# A minibinder against a carboxypeptidase regulatory-like domain-containing protein

The target was a carboxypeptidase regulatory-like domain-containing protein from Gemmataceae, possibly a single domain of it.

Target sequence: MRFLPIPIVSVLWVLGTGPACAADDGALKVTTQRGGPAVESVAVFRTKDGKRDEVGPALTDFAKAKPLPGTGPFEVWVKPKGGLAVKVHDKLVVPAGTAHELKLGDVLGVVEVFGDTFPRADKIVLTDTRDPGPGEKGHVAVQSARDYRTEMAVPPGTYAVWVVPANGACAQKVEDNVRVQAGRSVKVGD

Starting binder: QMKFLSYSDLKKMSVAELEAEIAKAERYIEKDKAKGNEKNVANLEFYREILLKVLKAKKAAEAAQ

A model of the two together, with the target as the first chain:
């Protein structure tokens, strides 16, 4: 009766340090869409027991993958150039040693508001359909732009469109139910 | 208080319906001016400008037929 616990444990340790024991993080690889809205950065947050922390610096060079420690769940936010950051994933899971490809065209659509129909504006704002509008208590902008004809990137969903007049009048809801699909552009106005 | 219609709703309106909506907005403007309600007047004037632009586009489309 021979017992070789130490050599077997050492052999198991070597086997346990193989690919299955590798300390490789998961990764996030961002893929831009040709002709899509310009994106400044992608940020990742980790939520555990209600506590939310940012996972490393926001990714700005999309040729590089962003390492993700642990498997998540992760919140993923995309910041368009000149716009507001929007949440595209609430609870993303990325197994260790794997890469998740975030195709921006799969998680964002675009609204573009044309000023030939609407008077001069200080800004254009997209909100949830139940939002009370800019300047009102409880208002939350989903996306905004300073000018008409700006590609306003948002997650797929249904939005209200508000124009904040340059003359100081109250924000006016010019569309109440704009459906936005990923990879698609919706034009409001002419 | 006058209810403002969305751009999608205005596009569906006939020339006659748009002219009626403009007349309604103008009546509310006069009423709110008389009350000194400058905020409501400004809101109504912005809406009336949209109505006028939609009406102009619709009349141009009908003339082209």

All structures and effects on binding described here were computed predictions, and none was measured.

## Binder helix 1 and target E175

The first mutant carried S8N, and the computed call was far worse binding than the starting design. In helix 1 of the binder, S8 had hydrogen-bonded to target E175 through both backbone and side chain. With asparagine, the binder could not be placed reliably on the target, so there were no new contacts to inspect. The short serine hydroxyl may have met the carboxylate in a way that a longer amide could not. The starting design remained the current lead.

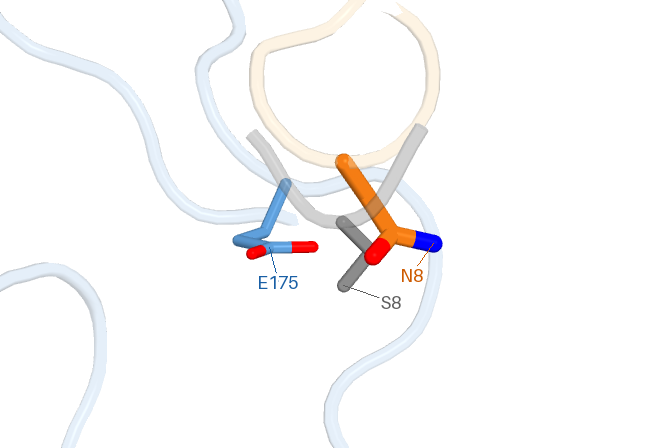
The S8N site, with the old side chain in gray, the new one in orange and target E175 in blue. In every panel, a dashed line is a polar contact in that particular model; only those that persist from model to model count as bonds in the text.

## Binder helix 3 and the target loop around F118

Next to the current lead, the I50F mutant was predicted to bind better. I50, in binder helix 3, had rested against target F118 and P119. Phenylalanine kept those contacts and extended to target T117 and V174, suggesting that its longer reach filled this largely nonpolar patch more fully. Binder K53 also settled against target F118 and P119, while binder Y47 left target Q172. I50F was carried forward.

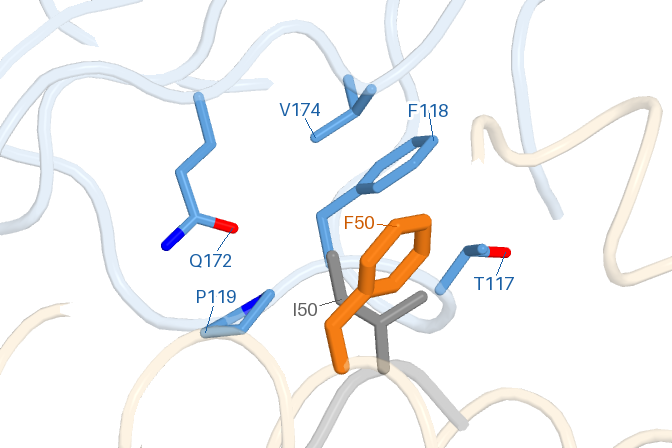
I50F among target residues T117, F118, P119, Q172 and V174.

Modelled binding by the E49M mutant trailed that of the current lead. Glutamate and methionine both lay against target P119, so the local contact did not explain the decline. The differences lay near the binder's N-terminus, where F4 moved from target Q172 to C170, L5 and S6 gained contacts, and Y7 lost target T117 and its backbone hydrogen bond with target V174.

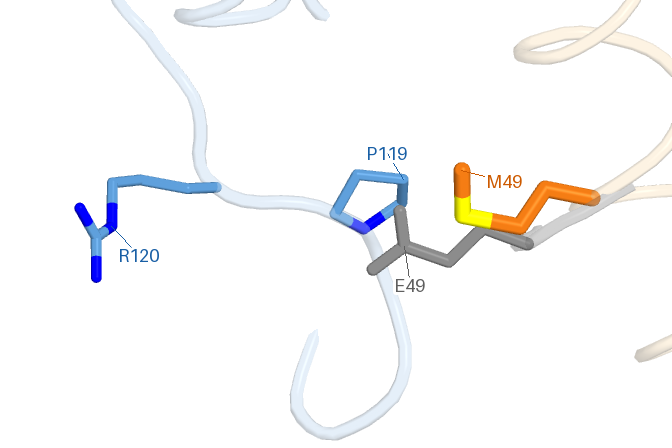
E49M beside target P119 and R120.

For A57K, the prediction was essentially no difference. Binder A57, further along helix 3, had made no lasting contact with the target. Lysine reached target D116, T117 and D190 and hydrogen-bonded to the D190 backbone. A positive charge seemed suited to these acidic neighbors, but the cost of ordering a flexible side chain may have offset the gain in this background. The current lead kept its alanine.

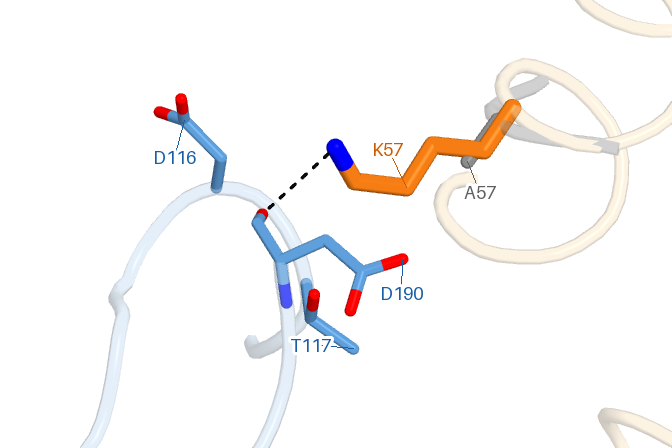
A57K with target D116, T117 and D190.

## Along the target segment from A169 to D176

Compared with the current lead, the Y7N mutant was expected to bind far worse. Binder Y7, in helix 1, had lain against target T117, F118 and G189 and hydrogen-bonded to D190. Asparagine retained target F118 and the backbone bond with V174, and added a hydrogen bond to E175, but gave up the rest. Backbone hydrogen bonds from binder S8 to target E175 and binder N43 to target Q172 also disappeared. Apparently nothing in this mutant made up for the missing ring, and it was set aside.

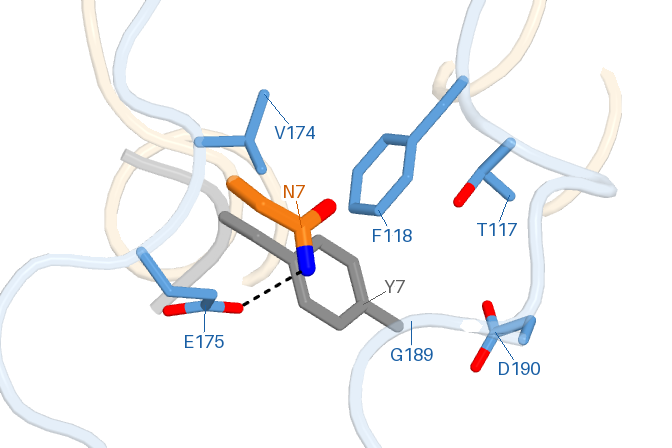
Y7N with target T117, F118, V174, E175, G189 and D190.

Predicted binding by the Y7F/E49F mutant fell far behind that of the current lead. Y7F removed the hydroxyl, the likely partner of target D190, while E49F put a bulky ring where glutamate had touched target P119. No dependable bound arrangement emerged. Since neither replacement was tried alone, the loss could not be assigned to either.

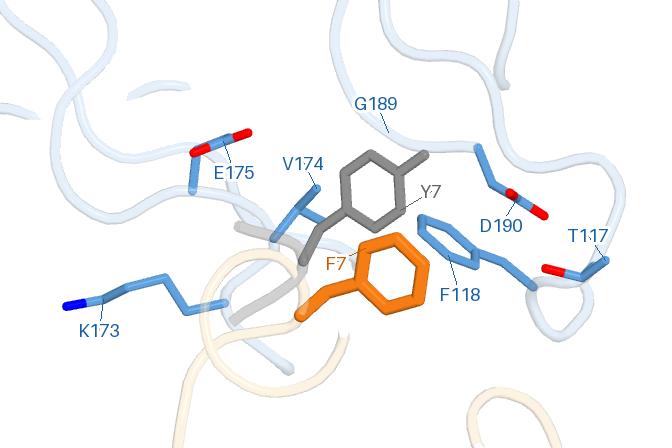
Y7F near target T117, F118, V174, E175 and D190.

K39F drew a computed call of far worse. Binder K39, in helix 3, had leaned on target C170, whereas phenylalanine lay against target A169, and the binder shifted as a whole. Its L5 and S6 gained hydrogen bonds to target Q172 and D176, but its F4, Y7 and S8 all lost interactions. The rigid ring may have been unable to fit where the flexible lysine had, and K39 stayed.

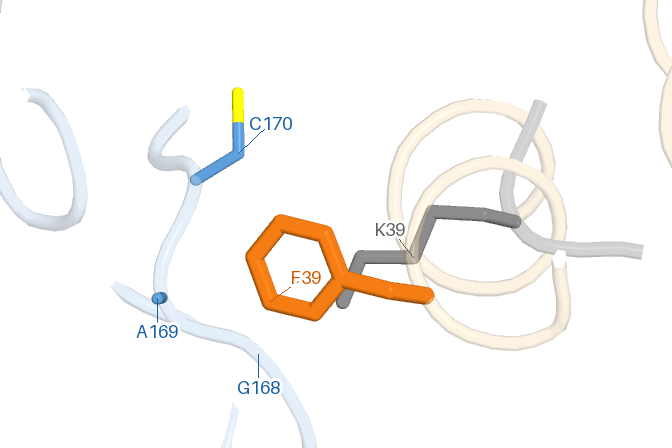
K39F beside target G168, A169 and C170.

Next to the current lead, the S6V/Y7N mutant was predicted to bind far better. Binder S6, in the loop before helix 1, had only grazed target K173 through D176, while valine sat against K173, V174 and E175. Binder N7 again gave up target T117, G189 and D190, kept F118 and the backbone bond with V174, and hydrogen-bonded to E175. Binder Y47 regained target Q172, and binder N43 lost its backbone bond to that residue.

Y7N alone had been strongly unfavorable in the same background, so S6V accounted for the reversal, although its effect beside tyrosine remained unknown. Valine favors an extended backbone and offers a compact nonpolar surface, which plausibly suited the target strand. Both replacements entered the current lead.

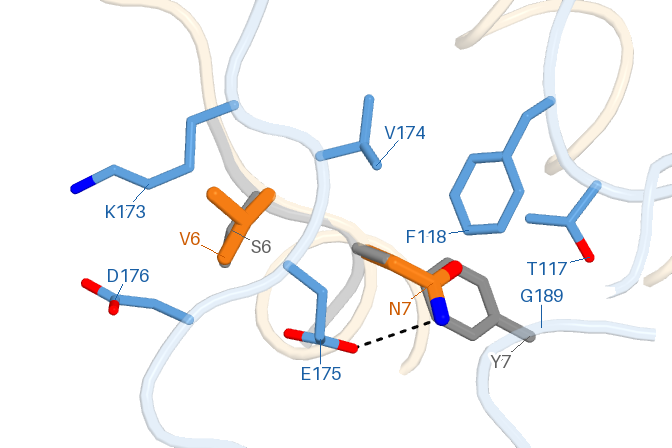
S6V/Y7N with target T117, F118, K173, V174, E175, D176 and G189.

## Binder helix 3 facing target T117, V174 and D190

A57K was then tried on this new background, and its modelled binding surpassed that of the current lead. Where alanine had lacked a stable partner, lysine touched target T117 and hydrogen-bonded both to it and to the backbone of target D190. Binder K53 also gained a hydrogen bond to the target F118 backbone. The bonds to T117 and F118 had not appeared with the earlier A57K mutant, suggesting that the value of this lysine depended on how the rest of the binder sat. A57K was kept.

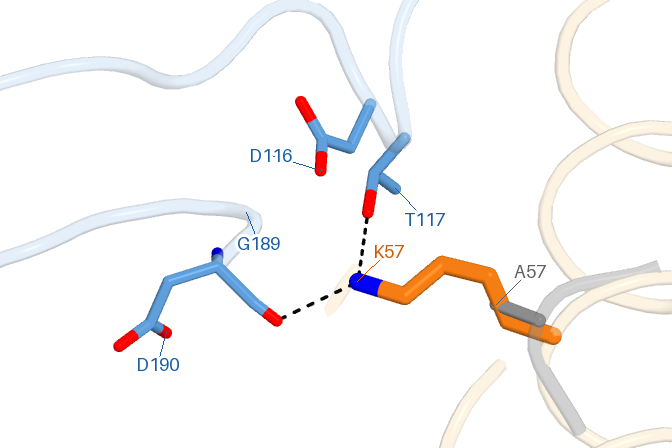
A57K with target D116, T117, G189 and D190.

For F50M, the computed call was no appreciable difference. Methionine held on to target F118 and V174 but let go of T117 and P119. Binder F46 picked up target V174 and binder N43 hydrogen-bonded to target Q172, while binder K57 no longer rested against target T117. A long, flexible nonpolar chain seemed able to stand in for the ring, perhaps helped by these adjustments. The current lead retained F50.

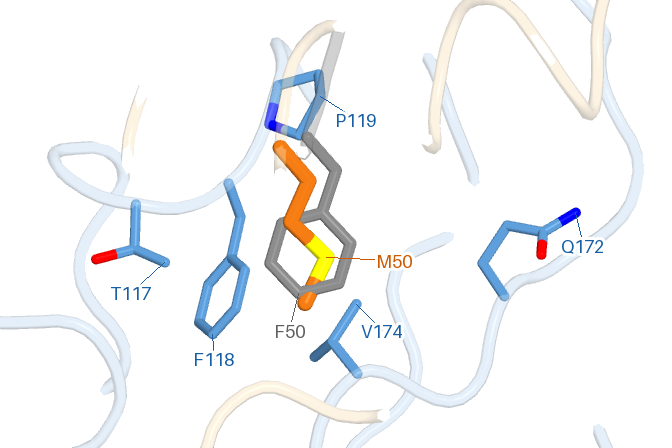
F50M among target T117, F118, P119, Q172 and V174.

Against the current lead, the K53V mutant was expected to bind far worse. Binder K53 had stretched along target T117, F118 and P119 and hydrogen-bonded to the backbone at G115 and F118. Valine still touched T117 and F118, but had neither the length nor the amino group to make those bonds. Binder F50 and K57 lost contacts too, so K53 probably held this target loop in place for its neighbors. It was retained.

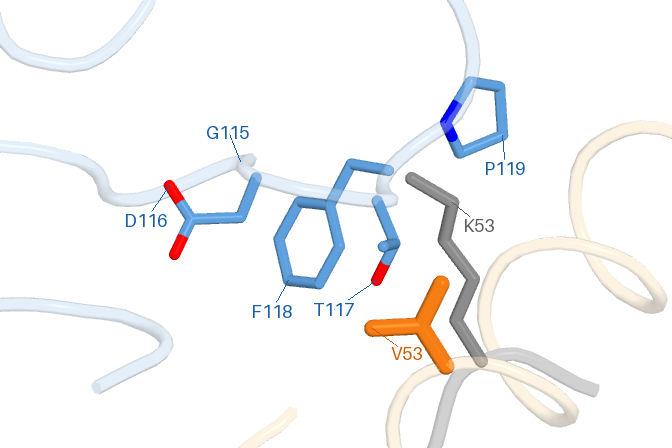
K53V beside the target loop from G115 to P119.

Computed binding by the F50L mutant fell short of that of the current lead. Leucine kept target T117, F118 and P119 but lost V174, and the changes elsewhere matched those seen with methionine. This made the comparison instructive: phenylalanine and methionine reached target V174, while the less favorable isoleucine and leucine did not. Reach therefore appeared to matter more than aromaticity at binder position 50, and F50 stayed.

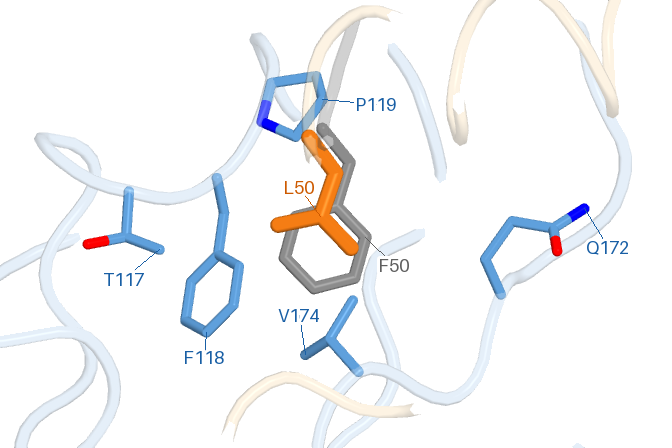
F50L among target T117, F118, P119, Q172 and V174.

## The target strands around E175 and P165

The prediction for N7H/S8D was worse binding. In binder helix 1, histidine kept target F118 and the backbone bond with V174, added T117 and hydrogen-bonded to E175. Aspartate kept the backbone bond to target E175 but lost the side-chain bond that serine had made. Binder K53 and K57 also lost their bonds to target G115 and D190, respectively. Repulsion between binder D8 and target E175 was a plausible cause, but the paired replacements could not be separated. Neither was adopted.

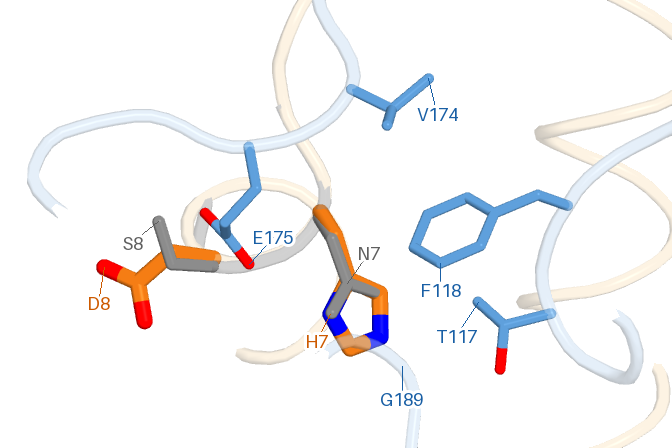
N7H/S8D with target T117, F118, V174, E175 and G189.

Next to the current lead, the F46L mutant was predicted to bind far worse. From helix 3, binder F46 had bridged target P119 and the strand residues V163, P165 and Q172. Leucine reached only the prolines, and binder F4, A42 and E49 lost contacts as well. New salt bridges, from binder K11 to target D190 and binder K57 to target D116, did not compensate. The broad ring probably filled a hollow that leucine could not, and F46 remained.

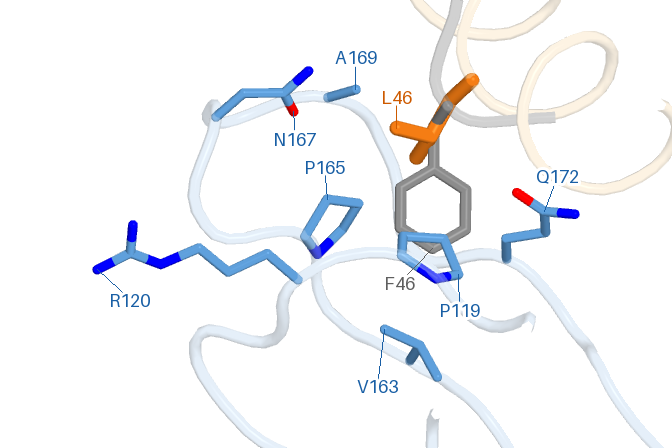
F46L with target residues including P119, V163, P165, A169 and Q172.

## The target loop from G115 to P119

Modelled binding by the V54A mutant trailed that of the current lead. Binder V54, in helix 3, had only brushed target T117, and alanine made no persistent contact. Yet binder F50 lost target T117, and binder K53 lost its hydrogen bonds to target G115 and F118. Valine may thus have served mainly to position its neighbors, and it was kept.

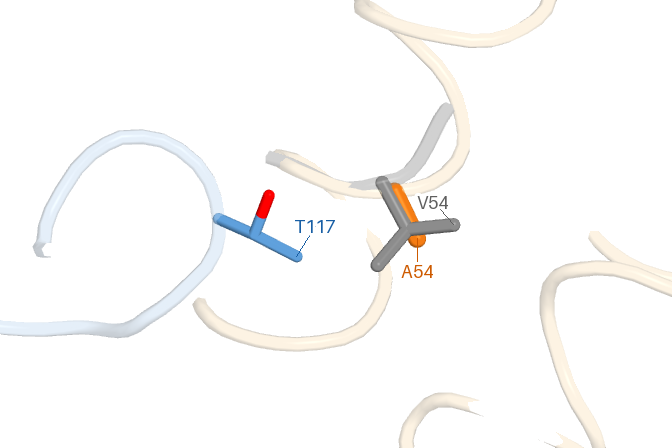
V54A near target T117.

For K53E, the computed call was far worse. Glutamate retained only target T117, losing the contacts with F118 and P119 and the bonds to the G115 and F118 backbone. A carboxylate cannot donate hydrogen bonds to backbone carbonyls, and it may also have been repelled by target D116. Since uncharged valine had also fared badly here, the loss of lysine's long reach and donor group was the simpler shared explanation. The current lead was unchanged.

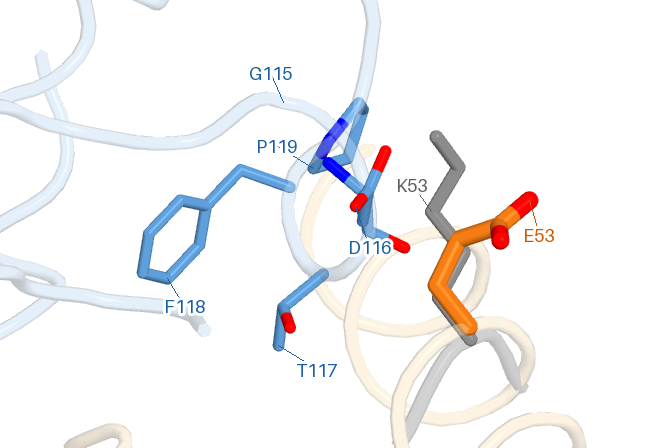
K53E beside target G115, D116, T117, F118 and P119.

## The whole interface

The best design overall carried S6V/Y7N/I50F/A57K. It was predicted to bind far better than the starting design, with a confidently modelled interface.

Final sequence: QMKFLVNSDLKKMSVAELEAEIAKAERYIEKDKAKGNEKNVANLEFYREFLLKVLKKKKAAEAAQ

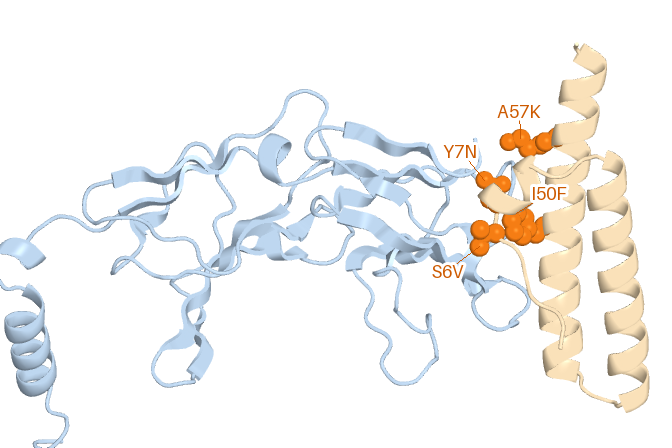
The final complex, with the target in pale blue, the binder in pale orange and the side chains that differ from the start as orange spheres.

The predictions favored a binder that gripped both the target's Q172–E175 strand and its G115–P119 loop. Along the strand, they favored a compact nonpolar valine at binder position 6, paired with asparagine at 7, whose backbone bonded to target V174, and a small hydroxyl at 8 for target E175. In binder helix 3, they favored an aromatic ring at 46 and a nonpolar side chain at 50 long enough to reach target V174. The target loop was best served by lysine at binder position 53, with valine beside it at 54. Lysine at 57, reaching target T117 and D190, helped once S6V/Y7N was present.

The replacements to avoid, by these predictions, were smaller side chains at binder positions 46 and 54, leucine or isoleucine at 50, a short or acidic residue at 53, asparagine at 8, phenylalanine at 39, methionine at 49, and asparagine at 7 without valine at 6.